# Mutating a helical minibinder against NADH-quinone oxidoreductase subunit 2

The target, from bacterial NADH-quinone oxidoreductase subunit 2: MNLAFSSDAERRLQELLGRYPNRQAAVIPALHLAVREFGYLSPEAMDLVARRLEVPQSLVLGTATFYTMLHKRPVGRYHIQVCMNVACYLKGSDNLANQLKDRLGIGFGEVTPDGMFSLEGVQCLAACGMAPVIQVNKDYHEDMTPAKVDALLDQLRSAPGGEK

The starting binder, 74 residues long: QSLRERFEELIGQFEELIEKVDNPDDIEILRDLIRNLRMEMYLVEHSREPSEDFEERIMPFAKDIAAAREANGL

Co-folded model of the target and the binder:
């Protein structure tokens, strides 16, 4: 595959290179740019970042792996993250995770056939005091129950401008 | 000062930095760094036998935050 940044992404790349102090420091913002451009960090996308920054591929891969929030697999229009830490587990997050898998017909790390949803289990969403917590893209949904999960999925499937 | 208190203090510094940053791409990077830092805090608190000290665990975050601070003139 022959990946390249679009003109807009190239402009953003040049802007961040002018602001960040060196090429190694620019790896994180460049990886975020690549996720925005390509949806996730495929091996080809990480190679592009390494070439454009003139840094070792191992540095790019290690950085992408260390920052688990950088998507390394395809995600759906609604990426649902379920907190699986001990505090959330004690309040039933495993039941919510199973409900989501059953309702969507996918497991963690998968995308629904229509491209609408993806699921991920994560250790912490930085909201454990309101457990159980799930996150849909950038939106936190706290104090979740099975009824709230069903209502949320119905709402997302029926979102304005889209079909059920 | 407990390990948890040290993590929370560092997270507080990141949250204060976000309030000063205007660049929306950098705000998103900082939010992701905070999420990863909270994940690290969770792993340390629930690790069977942690083999690293606090400074070694936070060094990558410290470098990336310093870079973001400089990129925003802060």

The binder's second and third helices form the interface. They cover the target's aromatic F66 and Y67 and neighboring T68 and M69, with the target's basic R12, R19, R36 and K138 around the edge.

All structures and outcomes here are computer predictions, not measurements. Each mutant is compared with the parent sequence, meaning the best design so far. Mutations always refer to the binder.

## E28R and L33F

In helix 2, E28 forms a salt bridge with target K138, and L33 rests against target Y67. Mutating both is expected to reduce affinity sharply. F33 reaches target I28 as well as Y67, but R28 loses the bridge and approaches target R36. Repulsion between the arginines is a plausible cause, though the larger ring may also fit poorly.

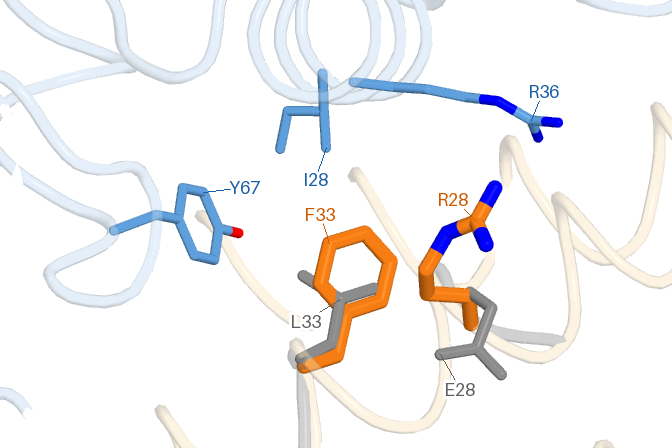
E28R and L33F near target I28, R36 and Y67, with old side chains in gray, new ones in orange and target residues in blue. Throughout, dashed lines are the polar contacts of just the one model drawn; the text counts only contacts that most of the models share.

## D26M and A71Y

Binder D26 makes a salt bridge with target R19 and a hydrogen bond with Y20. A71, in helix 3, touches the same pair and bonds to R19 through its backbone. A large drop in affinity is expected. The mutant cannot be placed reliably, so its contacts are unknown. Losing the carboxylate or crowding position 71 could each be responsible.

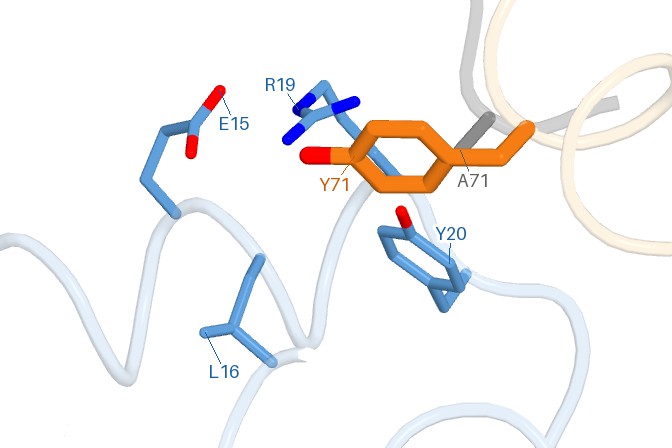
A71Y, overlaid on the parent's pose, beside target E15, L16, R19 and Y20.

## M39R and P60R

M39 in helix 2 leans on target M69, and P60 in helix 3 on target F66. This pair is expected to enhance affinity, and the mutant becomes the parent sequence. R60 still touches F66. R39 hydrogen-bonds to the target's Q81, Q135 and C124 backbone, and lies along C124 and L125. Arginine's long reach and hydrogen-bond donors probably suit this polar patch, although the two mutations are not separated.

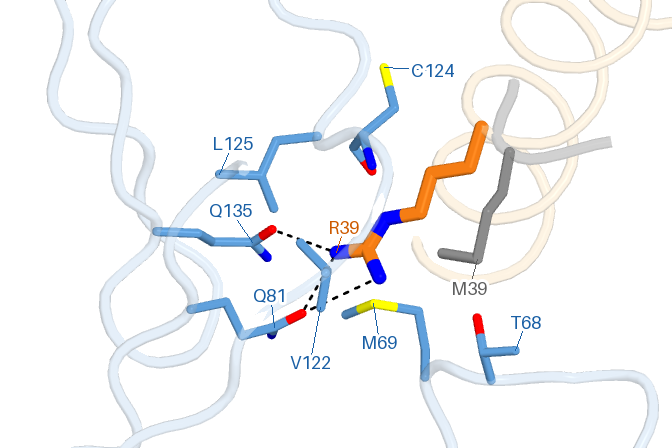
M39R among target T68, M69, Q81, C124, L125 and Q135.

## F61I and N72Q

Binder F61 sits against target F66 and Y67, while N72 only grazes target R19. Affinity is expected to fall steeply. Both replacements keep similar neighbors, yet hydrogen bonds disappear from binder D26 to target Y20 and from binder N36 to target T68. Perhaps the smaller, branched isoleucine seats the binder less well on the aromatic pair.

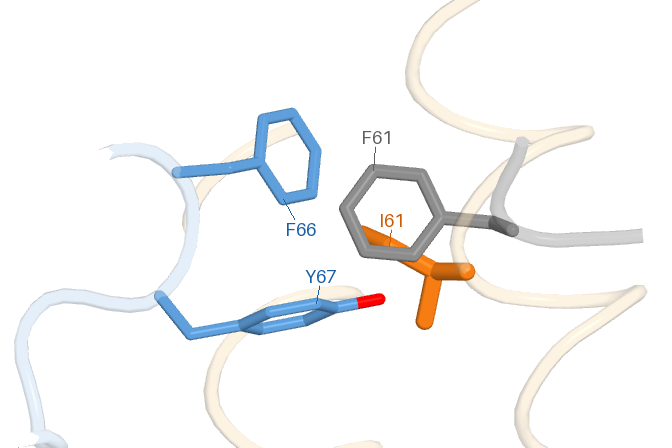
F61I against target F66 and Y67.

## R60S and A67E

Binder R60 contacts target F66, and binder A67 contacts target P21. These mutations are expected to leave affinity essentially unchanged, so the parent sequence stays. S60 still meets F66, and E67 lies against target A25. Position 60 apparently does not need arginine's length or charge.

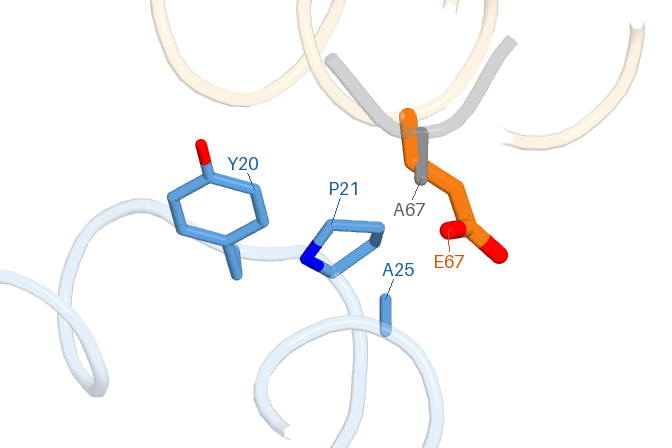
A67E near target Y20, P21 and A25.

## N36D and R57D

Binder N36 touches target Y67 and hydrogen-bonds to T68 and to the backbone of T68 and M69. R57, in helix 3, lies against target F66. Enhanced affinity is expected, and both mutations join the parent sequence. D36 keeps those bonds and adds close contact with T68, while D57 stays on F66. A carboxylate may accept hydrogen bonds from this loop more strongly than an amide, but the charge reversal at 57 could contribute too.

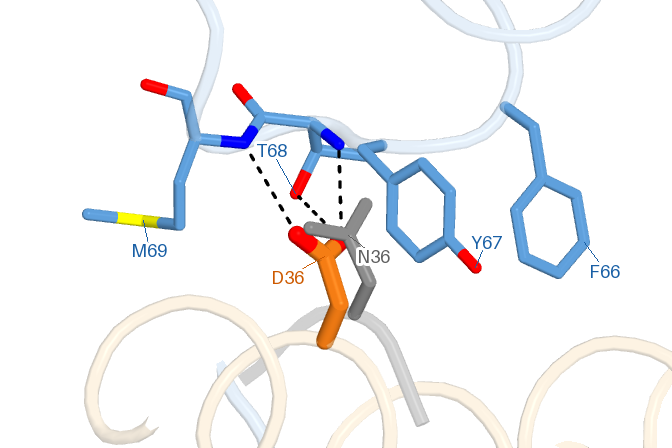
N36D beside target F66, Y67, T68 and M69.

## A67S and A71G

Both binder alanines touch target Y20, and A71 also contacts and bonds to target R19. Little change in affinity is expected, and neither mutation is kept. S67 meets target A25. G71 loses the side-chain contacts but preserves the backbone bond to R19, which suggests that the methyl group is dispensable.

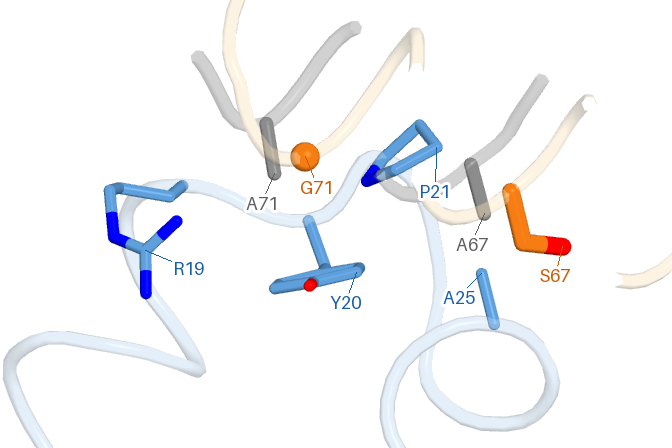
A67S and A71G near target R19, Y20, P21 and A25.

## R35W and R60I

Binder R35 lies against target M69 and the like-charged K138, and R60 against target F66. The mutant is expected to reduce affinity. I60 keeps its contact, and W35 spreads over target M69, V122 and Y140. However, binder R39 loses its bonds to target T68 and Q81 and its contact with C124. The bulky indole may disturb R39 enough to outweigh any relief from repulsion.

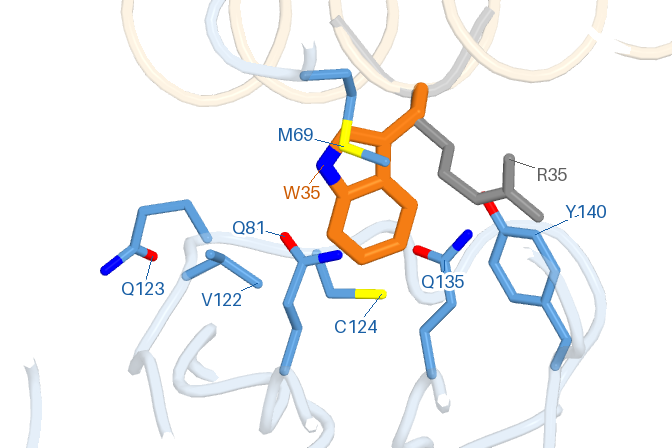
R35W, with the parent overlaid on the mutant's pose, near target M69, Q81, V122, C124 and Y140.

## N23F and A68I

N23, in a binder loop, is at the fringe of target E15 and R19, and binder A68 only brushes target Y20. Affinity is expected to hold about level, and the parent sequence stands. F23 now rests on R19 and I68 on Y20, but binder D36 loses its bond to the target M69 backbone. Gains at the rim may be offset by losses in the center.

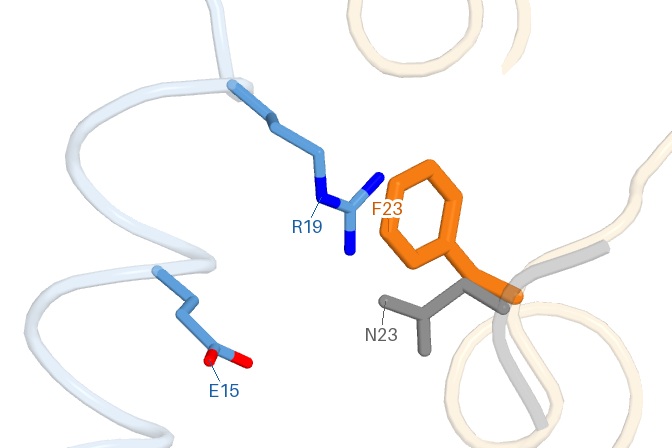
N23F beside target E15 and R19.

## R60K and A71L

Binder R60 rests on target F66, while A71 nestles against target R19 and Y20. Here the expected reduction in affinity is large. K60 leaves F66 and only skims target T63 and Y67. L71 keeps Y20 but loses R19, including the backbone bond. Since glycine retained that bond, leucine may be too large to let the helix approach, though lysine could share the blame.

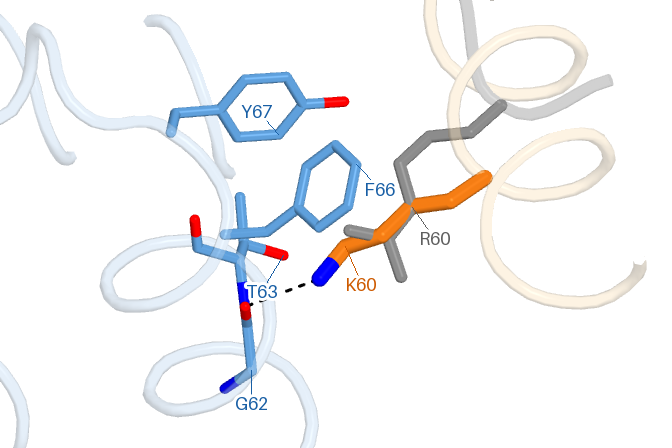
R60K near target G62, T63, F66 and Y67.

## D32L and L33F

Binder D32 hydrogen-bonds to target H32, forms a salt bridge with K138 and touches M69. Binder L33 contacts target I28 and Y67. Together the mutations are expected to reduce affinity greatly. F33 keeps the same partners, but L32 retains only M69, having no polar group to offer H32 or K138. That loss is a likely cause, although L33F has now appeared in two poor mutants.

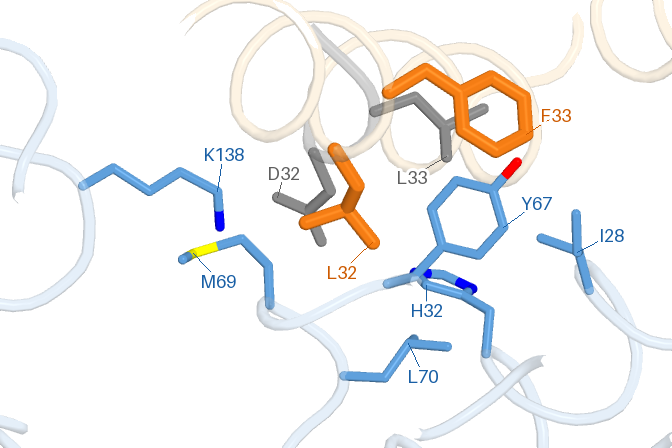
D32L and L33F among target I28, H32, Y67, M69 and K138.

## D26A and Y42Q

Binder D26 pairs with target R19 and Y20, and binder Y42 covers target C124, A126 and C128. Affinity is expected to drop severely. No dependable binding mode emerges, so there are no new contacts to inspect. Both mutants lacking D26 behave this way, which points to its carboxylate as an anchor, but losing the tyrosine ring may also matter.

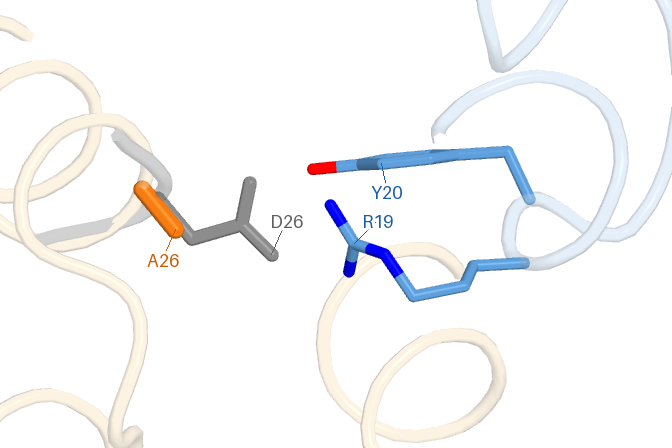
D26A, overlaid on the parent's pose, beside target R19 and Y20.

## R60T and E70M

In helix 3, R60 meets target F66 and E70 meets target P21. No appreciable effect on affinity is expected, and the parent sequence is retained. T60 and M70 keep the same partners, suggesting that neither contact depends on charge.

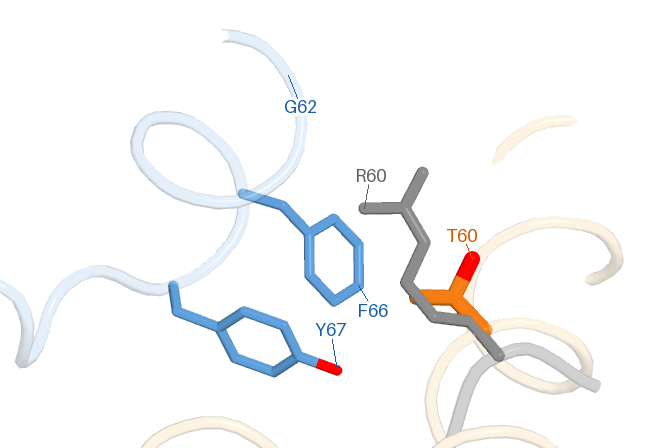
R60T near target G62, F66 and Y67.

## E28R and D36N

Binder E28 now makes only marginal contact with target K138, while D36 bonds to the target's T68–M69 loop. This combination is expected to lower affinity substantially. N36 keeps its T68 bonds but trades the backbone of M69 for that of F66. R28 hovers near target H32 and K138, and binder D32 loses its salt bridge to K138. Both mutations add net positive charge, which probably suits this site poorly.

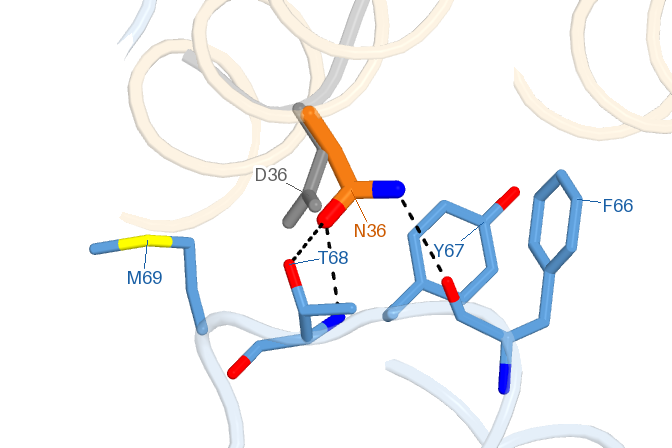
D36N beside target F66, Y67, T68 and M69.

## R39M and R60P

Binder R39 bonds to target T68, Q81 and Q135 and lies along C124 and L125, while R60 touches target F66. Restoring the starting residues is expected to reduce affinity by a wide margin. P60 still contacts F66, but M39 loses the hydrogen bonds and scarcely reaches the target. Because position 60 tolerates serine and threonine, R39 is probably the more important arginine, though proline could also disturb the helix.

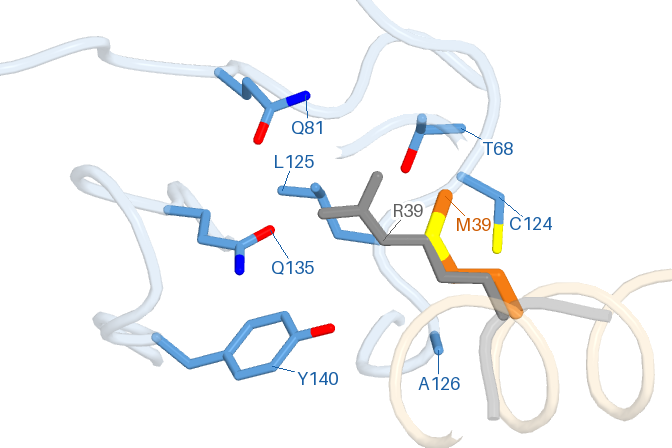
R39M near target T68, Q81, C124, L125, A126 and Q135.

## I29L and L43F

Binder I29 sits against target P29 and H32, and L43 has only slight contact with target C124. Expected affinity stays about the same, so these are not carried forward. L29 keeps both partners and F43 reaches target Q123, while binder R39 loses its bond to target T68. Both positions seem to accept a hydrophobic substitute without benefit.

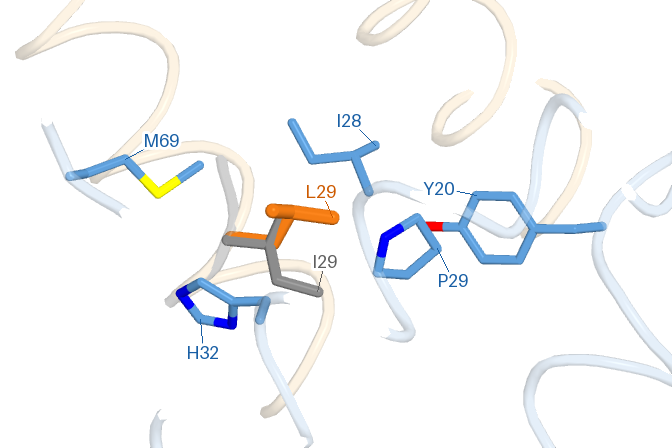
I29L among target Y20, I28, P29, H32 and M69.

## E9D and D36E

E9, in helix 1, has no persistent contact with the target, whereas binder D36 bonds to target T68 and the T68–M69 backbone. The mutant is expected to match the parent sequence in affinity and does not replace it. D9 remains out of contact. E36 preserves the loop bonds and also touches M69, so the carboxylate seems to matter more than its exact reach.

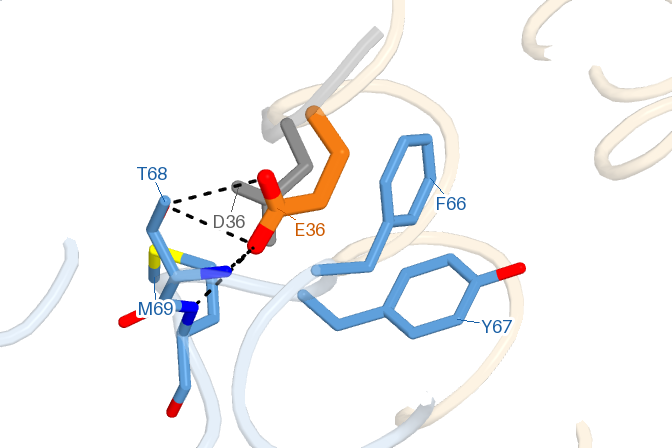
D36E beside target F66, Y67, T68 and M69.

## The resulting design

The best design overall carries N36D, M39R, R57D and P60R. It has a confidently modelled interface and is expected to bind much more tightly than the starting binder.

Its sequence is: QSLRERFEELIGQFEELIEKVDNPDDIEILRDLIRDLRREMYLVEHSREPSEDFEEDIMRFAKDIAAAREANGL

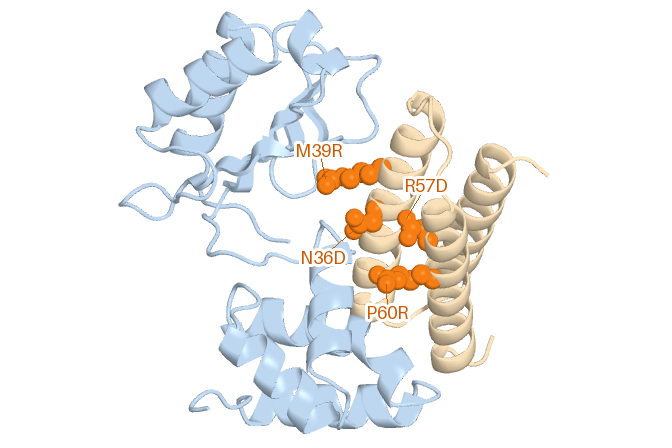
The final complex, with the target in pale blue, the binder in pale orange and side chains that differ from the start as orange spheres.

## What this target wants from a binder

The predictions favor a helix 2 rich in specific polar contacts. Binder R39 reaches target Q81 and Q135, and an aspartate or glutamate at binder position 36 engages the target's T68–M69 loop. Binder D26 pairs with target R19 and Y20, and binder D32 with target H32 and K138. Binder D25, never mutated, bridges to target R12 and R36.

Around these, the favored design keeps F61 on the target's F66 and Y67, L33 on the target's I28 and Y67, Y42 over the target's C124, A126 and C128, and an aliphatic residue at 29. A small residue at binder position 71 appears to preserve the backbone bond to target R19. Binder positions 43, 60, 67, 68 and 70 accept some variation without predicted gain.

The predictions disfavor mutants that strip the charge from binder positions 26, 32 or 39, put arginine at 28, or add bulk at 33, 35 or 71. Since every mutation comes with a partner, these position-by-position preferences remain inferences.